User: The target is an excisionase family DNA binding domain-containing protein from Actinomycetes.

Target sequence: MTNPRHRTDNEQLLTPSEVATLFRVDPKTVTRWAKAGKLTSIRTLGGHRRYRESEVRSLLEGNTNHTLG

Starting nanobody, numbered sequentially along the chain: QVKLQESGGGLVQPGESLTLSCAVSVRSLRGFQMGWYRQAPGKQREMVASILILGGTNYLDSVKGRFTVSRDNTKNTVKLQMNSLKPEDTAIYYCNAARYLGGGWYDYWGQGTQVTVSS

Predicted structure:
Amino acid sequence: MTNPRHRTDNEQLLTPSEVATLFRVDPKTVTRWAKAGKLTSIRTLGGHRRYRESEVRSLLEGNTNHTLG
Amino acid sequence: QVKLQESGGGLVQPGESLTLSCAVSVRSLRGFQMGWYRQAPGKQREMVASILILGGTNYLDSVKGRFTVSRDNTKNTVKLQMNSLKPEDTAIYYCNAARYLGGGWYDYWGQGTQVTVSS
Repeated sequence: MTNPRHRTDNEQLLTPSEVATLFRVDPKTVTRWAKAGKLTSIRTLGGHRRYRESEVRSLLEGNTNHTLG
Repeated sequence: QVKLQESGGGLVQPGESLTLSCAVSVRSLRGFQMGWYRQAPGKQREMVASILILGGTNYLDSVKGRFTVSRDNTKNTVKLQMNSLKPEDTAIYYCNAARYLGGGWYDYWGQGTQVTVSS
């Protein structure tokens, strides 16, 4: 299956709150995952964490594809 | 089960290099976030380096520029190149594989390999 993100050069960055909403967790949990090395965090000039949408959605897609064993 | 076996640890002098390797018993690493953690006596285990499913890397600040993590999805191996080793790097190093499934993380750990940098 062709990955739709493969067809664009633009990469959207998500805030901790946006990631938290997608995973149904709080933003502190998302930050804890990043500190544990489970997400790549990108710092803005102001020092705020951002996350690549492609990486986040790959985790969500893998979760769906593997839930049945 | 996912099984991980670390190798490459040892005793070295400050400034020397070591390469750690982790062999992972899976059909493919493609779905796994991979990482190296370390734990020194009396300290909490800490993330040293990780390499994620799309190739992104994370490093502990104190090892940035000295350590390089890499993965080979065809050989199901992950490596940690450790250059310019310091006594502070002395620890047991653990390989970790993590997969997000069913609303949670599944983490798998190796037994660890000792790295000792003489003081």

None of these binders has been made or tested, so all structures and binding effects are predictions.

The first variant is G56N/W105E. Binder G56 in CDR2 grazes target T40, while W105 in CDR3 rests against target W33, K38 and L59. Can I order it without worrying about losing binding?

Expert: No, predicted binding drops sharply. The variant has no reliable placement on the target, so its contacts are unknown. Replacing a broad aromatic ring with a charged group could spoil hydrophobic packing, but this pair alone cannot separate the two mutations. The starting design remains the running best.

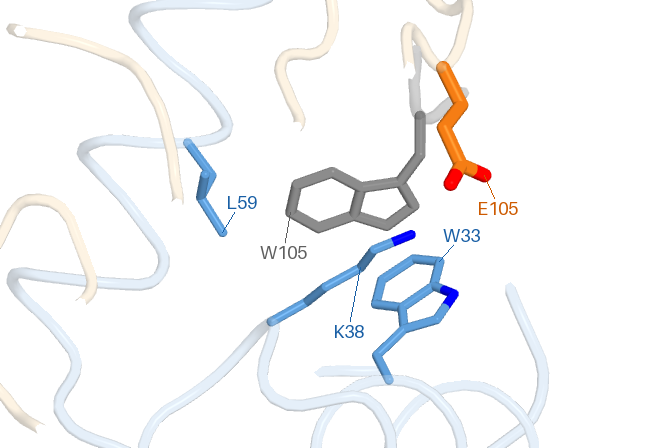
W105E is overlaid on the earlier design's pose, with the old side chain gray, the new one orange, and target W33, K38 and L59 blue. Dashes in these pictures mark polar contacts in a single prediction; the text goes by what most predictions agree on, which may be fewer bonds.

User: Binder D107 in CDR3 forms a salt bridge with target K38. Indicate whether D107Q raises, lowers or preserves binding.

Expert: It lowers predicted binding, and the bound arrangement becomes uncertain. Glutamine can hydrogen-bond but has no negative charge, so the likely cost is the lost attraction to the lysine. D107 stays.

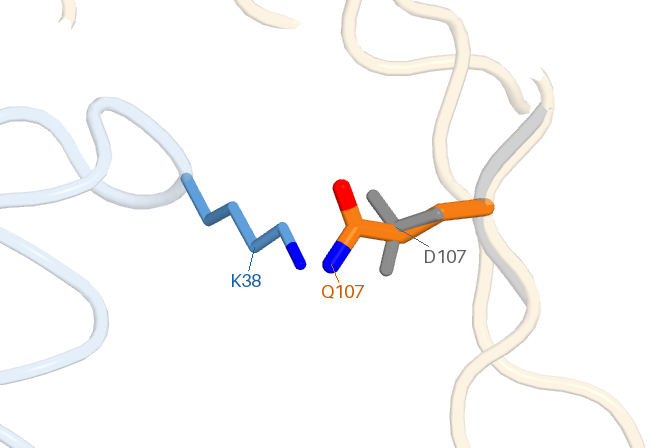
D107Q is superimposed on the earlier design's pose beside target K38.

User: The backbone of binder G102 in CDR3 hydrogen-bonds to target N63. True or false: G102S would boost affinity.

Expert: False; predicted affinity stays about level. Serine makes no lasting target contact, while binder N58 gains one with target G37. The loss and gain may offset each other, and the mutation is not carried forward.

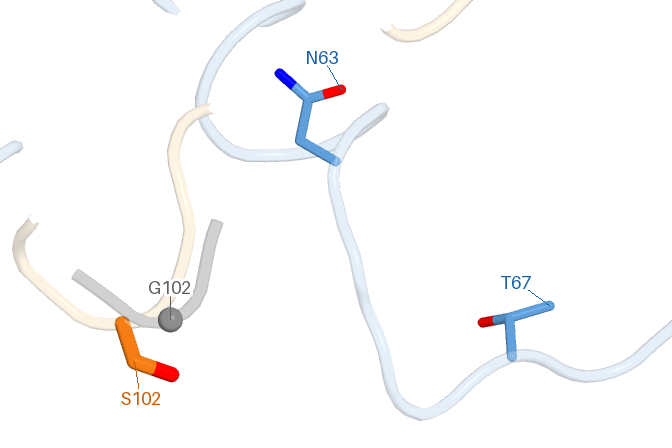
G102S is shown with target N63 and T67.

User: Next is S50D/Y100L. Binder S50 in CDR2 hydrogen-bonds to the backbone of target G37, and Y100 in CDR3 lies against target F23, W33 and N63. Can I order it without risking binding?

Expert: No, binding is expected to fall, and neither new side chain can be placed with confidence. Aspartate cannot donate a hydrogen bond as serine does, and leucine lacks a flat ring to set against the target's aromatics. Either could matter, and neither is kept.

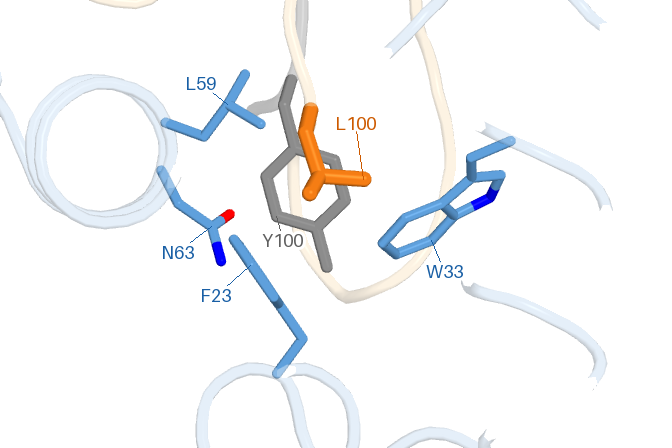
Y100L is shown with target F23, W33, L59 and N63.

User: Y100H alone changes that same tyrosine beside target F23, W33 and N63. Does it raise, lower or preserve binding?

Expert: It lowers computed binding, so tyrosine stays. There is no dependable model of the new contacts, but histidine's smaller, more polar ring probably covers this largely hydrophobic patch less well.

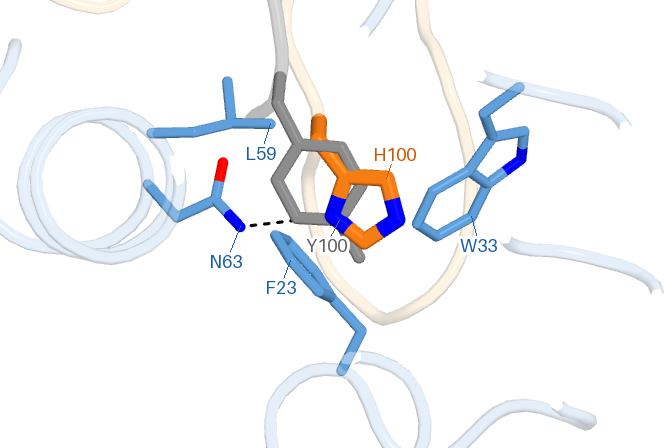
Y100H appears beside target F23, W33, L59 and N63.

User: W105Y replaces the binder tryptophan that meets target W33, K38 and L59. True or false: it would strengthen binding.

Expert: False; predicted affinity falls steeply, and the mutation is dropped. The complex is too uncertain to inspect. Aromatic character alone seems insufficient here: tryptophan's fused rings may span a surface that tyrosine's single ring cannot.

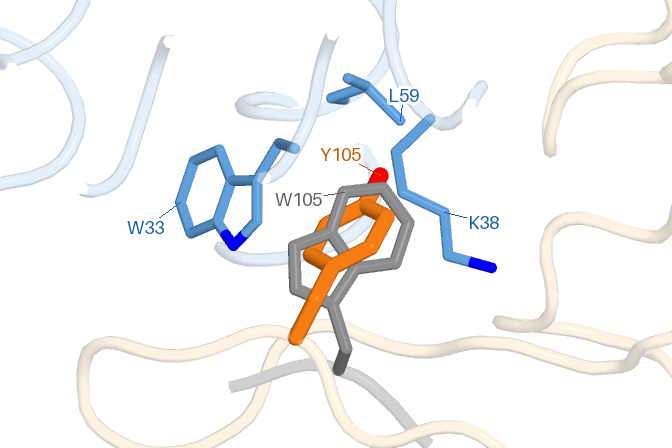
W105Y is shown with target W33, K38 and L59.

User: In I53V/Y100F, binder I53 in CDR2 starts against target S58 and L59, and Y100 against target F23, W33 and N63. Can I order this pair without losing binding?

Expert: Yes, binding is predicted to hold steady. The shorter valine only brushes S58, while phenylalanine keeps the tyrosine's partners. This suggests that the ring at position 100 matters more than its hydroxyl. With no clear gain, the running best is unchanged.

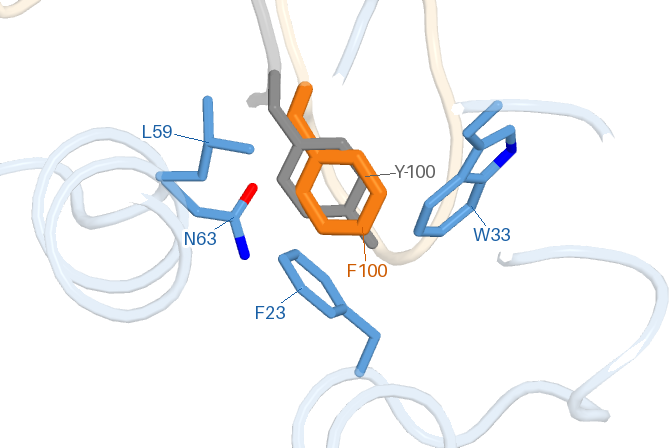
Y100F appears with target F23, W33, L59 and N63.

User: G56L/Y100I changes the binder glycine at the edge of target T40 and the tyrosine on target F23, W33 and N63. Does binding rise, fall or hold?

Expert: It falls in the prediction, with no trustworthy bound structure. Branched isoleucine may fit the aromatic patch poorly, or leucine may crowd T40. Their effects cannot be separated, and both are left behind.

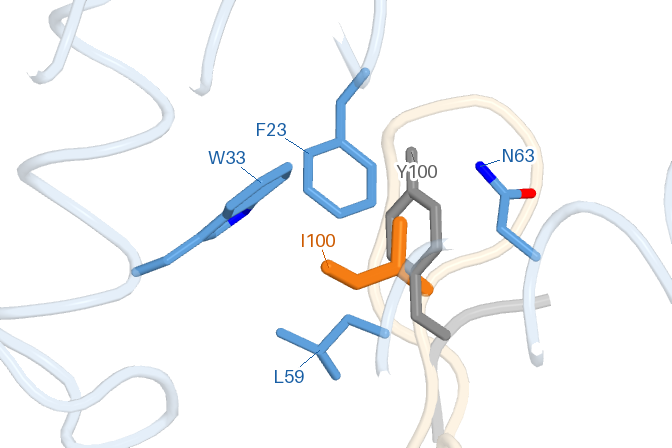
Y100I is drawn with target F23, W33, L59 and N63.

User: Binder I53 contacts target S58 and L59, and R99 in CDR3 lightly touches target H66. True or false: I53V/R99G would boost affinity.

Expert: False; modelled affinity goes down, and the new contacts are unresolved. I53V is tolerated alongside Y100F, which casts suspicion on R99G, perhaps because glycine loosens the loop. Neither mutation is tried alone, however, so that remains a guess. The pair is not kept.

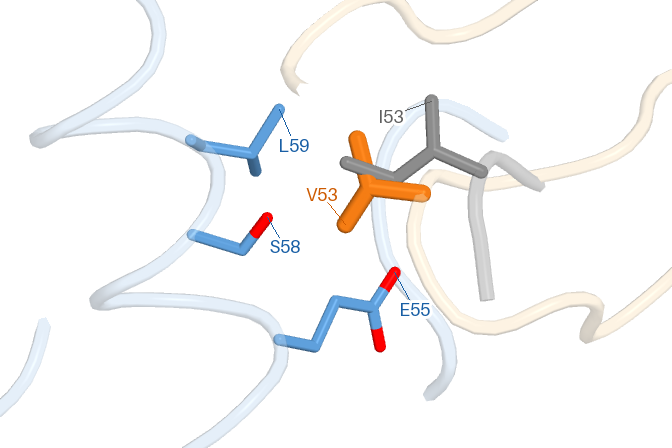
I53V is shown with target E55, S58 and L59.

User: G102N alters the binder glycine whose backbone bonds to target N63. Is it safe to order, as far as binding goes?

Expert: Yes, expected binding is about the same. Asparagine keeps the backbone hydrogen bond, although binder L101 loses contact with target H66. As with serine, a small polar side chain seems tolerated without adding anything, so the running best keeps glycine.

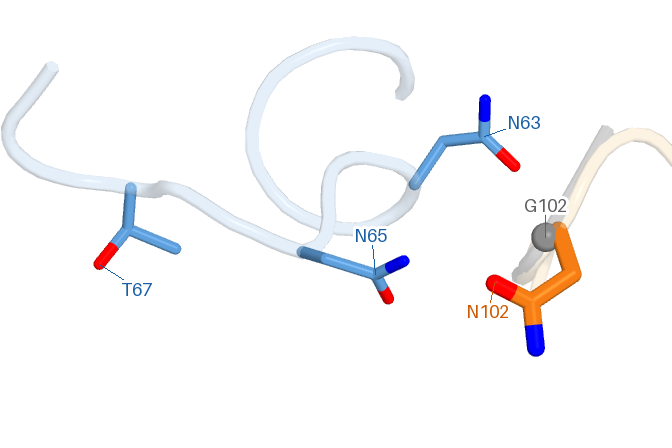
G102N appears with target N63, N65 and T67.

User: W105R puts arginine where the binder's tryptophan lies on target W33, K38 and L59. Indicate whether it raises, lowers or preserves binding.

Expert: It greatly lowers predicted binding and is discarded. No convincing complex emerges. Arginine is long but probably cannot replace the broad nonpolar face of tryptophan, and its charge may also be unwelcome near K38.

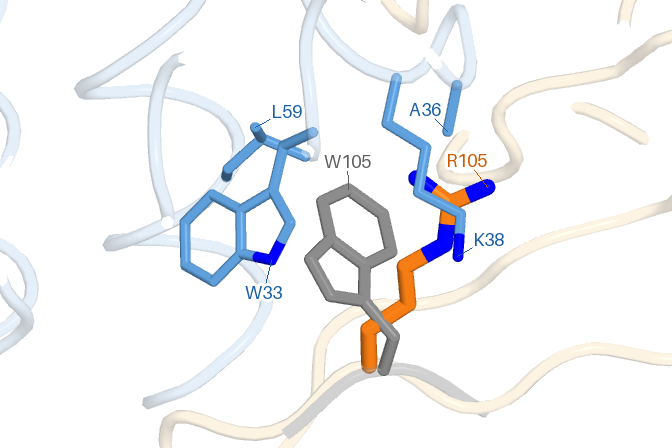
W105R is overlaid on the earlier design's pose with target W33, A36, K38 and L59.

User: Binder Q33 in CDR1 hydrogen-bonds to the backbone of target K38 and touches target L59, while binder R99 skims target H66. True or false: Q33E/R99N would improve affinity.

Expert: False; computed affinity declines, and the binder's placement is unclear. Glutamate lacks the hydrogen-bond donor of glutamine's amide, while asparagine removes arginine's reach and charge. Either might be responsible, and neither is adopted.

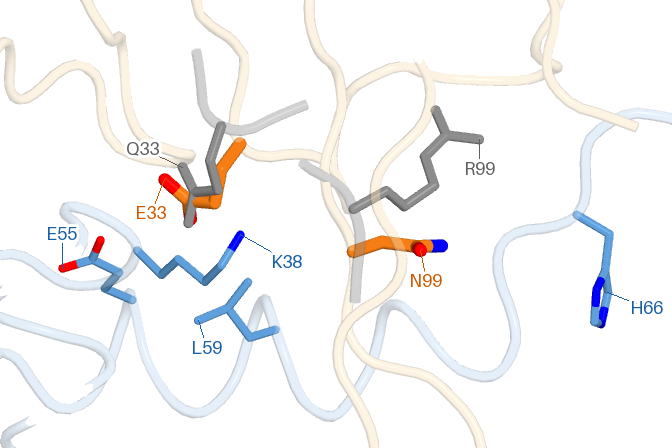
Q33E/R99N is shown with target K38, E55, L59 and H66.

User: Q33Y/Y100M changes the binder glutamine at target K38 and L59, along with the tyrosine at target F23, W33 and N63. Can I order it without worrying about binding?

Expert: No, binding is predicted to weaken, and there is no firm structure to explain why. Tyrosine may be too bulky at position 33, or flexible methionine may be a poor substitute for the ring at 100. The starting design is still the running best.

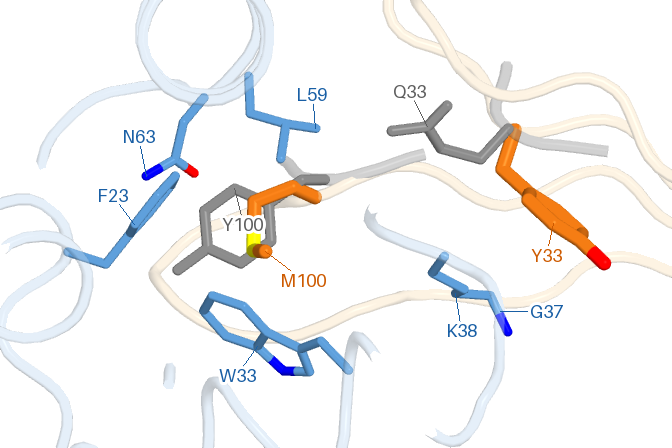
Q33Y/Y100M appears with target F23, W33, G37, K38, L59 and N63.

User: Binder L52 in CDR2 nestles against target K38, L39, T40 and E55, and W105 against target W33, K38 and L59. Does L52I/W105G raise, lower or preserve binding?

Expert: It lowers modelled binding severely, leaving the interface undefined. Removing the tryptophan side chain fits the other large losses at 105, although isoleucine's different branching could contribute too. Neither mutation goes forward.

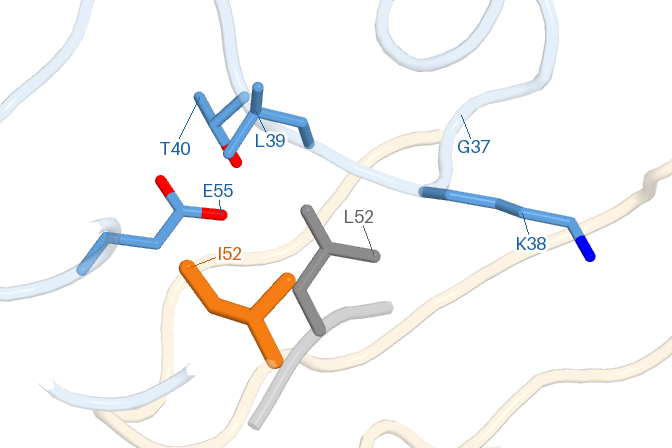
L52I is shown with target G37, K38, L39, T40 and E55.

User: Now take W105E by itself, again replacing the binder's ring on target W33, K38 and L59. True or false: it would boost affinity.

Expert: False; predicted affinity is far lower, with no credible bound arrangement. W105E is therefore enough to cause a large loss without G56N. Since both charges and even tyrosine fare badly, the likeliest shared cause is losing tryptophan's size and shape. W105 stays.

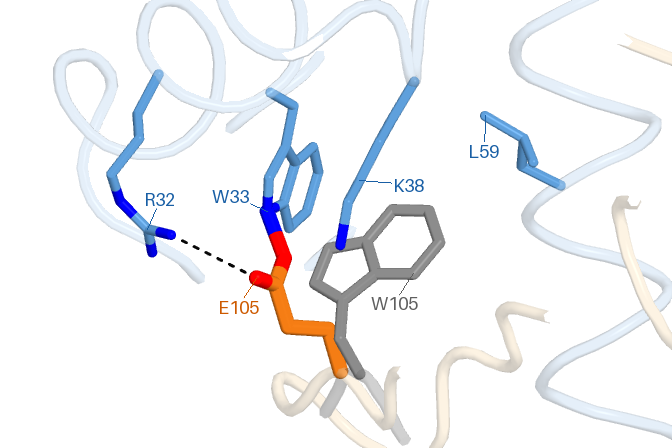
W105E is drawn with target R32, W33, K38 and L59.

User: Binder G31 in CDR1 has no consistent contact with the target. Can I order G31Y without fear of losing binding?

Expert: Yes, binding is predicted to improve, and this becomes the running best. The tyrosine hydrogen-bonds to target E61 and N65 and lies against both, as well as G62 and L68.

Elsewhere, binder R30 gains a salt bridge with target E61, and binder R27 and R99 bond to the backbones of target T67 and G62, respectively. Binder framework residue Y37 loses its bond to the backbone of target A36, and L52 loses contact with target E55. The gain probably comes from extending the interface over the end of a target helix and the loop after it, where tyrosine offers both a packing surface and a hydroxyl.

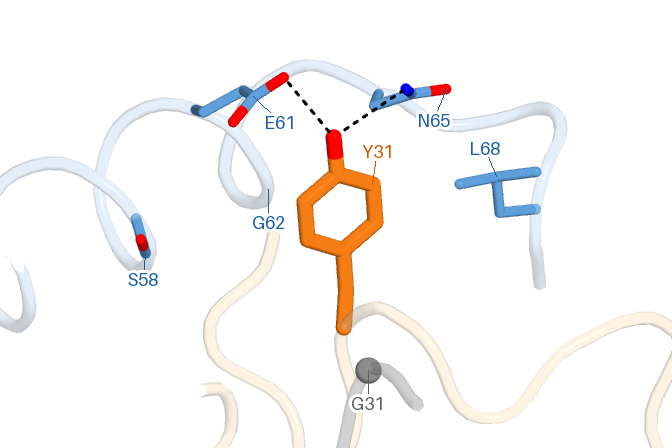
G31Y is shown with target S58, E61, G62, N65 and L68.

User: With G31Y in place, the backbone of binder G103 in CDR3 hydrogen-bonds to target N63. Indicate whether adding G103K raises, lowers or preserves binding.

Expert: It lowers expected binding. Lysine finds no stable partner, and the bond to N63 disappears. Binder Y37 and L52 regain their earlier contacts, but R27 and R99 lose bonds to the backbones of target T67 and N65, respectively. Glycine may permit a close approach or loop shape that lysine disrupts, so the running best keeps G31Y alone.

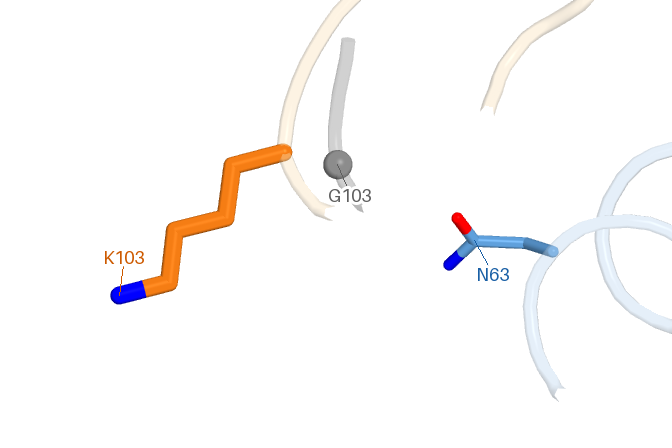
G103K appears beside target N63.

User: In the running best, binder Q33 touches target K38 and bonds to its backbone, while L54 in CDR2 sits against target S54 and E55. True or false: Q33N/L54M would boost affinity.

Expert: True, predicted affinity goes up, and both mutations join G31Y in the running best. Asparagine keeps the backbone bond but no longer packs against K38, methionine keeps leucine's partners, and binder L101 loses a contact with target N63. These contacts do not explain the gain. A shorter amide or a more flexible nonpolar chain may fit more comfortably, but neither can be credited alone.

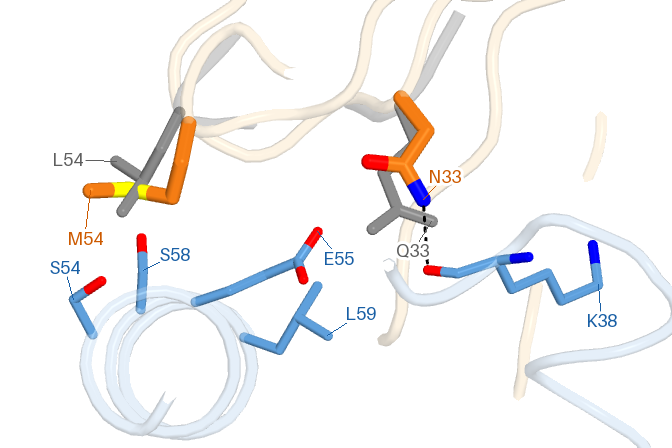
Q33N/L54M is shown with target K38, S54, E55, S58 and L59.

User: Binder G56 in CDR2 now has no persistent target contact. Can I order G56D on this background without losing binding?

Expert: Yes, binding is expected to improve, making this the running best. Aspartate touches and hydrogen-bonds to target T40 and forms a salt bridge with R52 on a target strand. These gains apparently outweigh both the nearby negative charge of target E55 and the loss of the salt bridge between binder D107 and target K38.

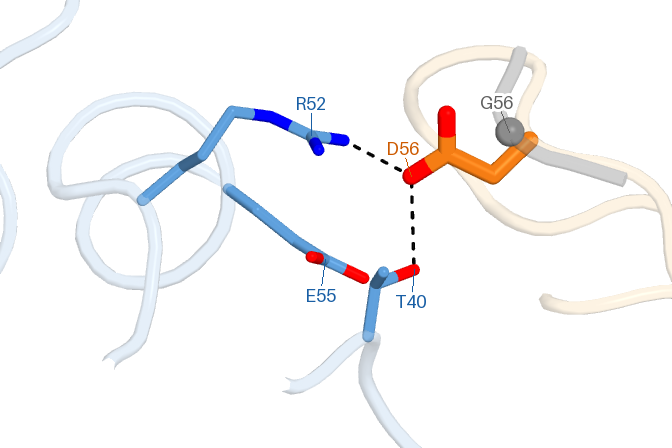
G56D is shown with target T40, R52 and E55.

User: Which design is best overall, and what does this target want from a binder?

Expert: The best is G31Y/Q33N/L54M/G56D, which has a confidently modelled interface and is predicted to bind far better than the starting design.

Its sequence is: QVKLQESGGGLVQPGESLTLSCAVSVRSLRYFNMGWYRQAPGKQREMVASILIMGDTNYLDSVKGRFTVSRDNTKNTVKLQMNSLKPEDTAIYYCNAARYLGGGWYDYWGQGTQVTVSS

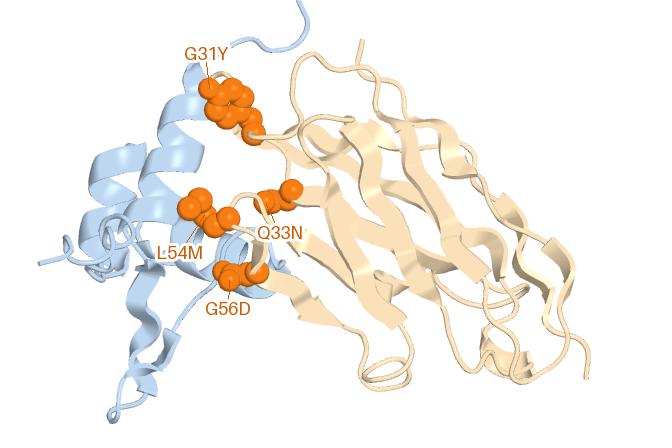
The whole final complex is shown with the target pale blue, the binder pale orange, and side chains that differ from the start as orange spheres.

The predictions favor an aromatic core in CDR3. Binder W105 covers target W33, K38 and L59, and every variant replacing it fares far worse. Position 100 appears to need a tyrosine or phenylalanine ring against target F23, W33 and N63. The neighboring binder backbone also bonds to N63, with serine or asparagine tolerated at 102 in the starting design and glycine preferred over lysine at 103.

Around that core, they favor side chains that reach unused target surface: tyrosine at binder 31 for target E61 and N65, supported by binder R30 and R99, and aspartate at binder 56 for target T40 and R52. A neutral amide at binder 33 holds the backbone of target K38, while nonpolar binder L52, I53 and M54 cover target L39 and the helix bearing E55, S58 and L59.

They argue against replacing W105, putting histidine or a nonaromatic side chain at 100, or placing lysine at 103. Neutralizing binder D107 also weakens predicted binding in the starting design, although the final interface does without its salt bridge.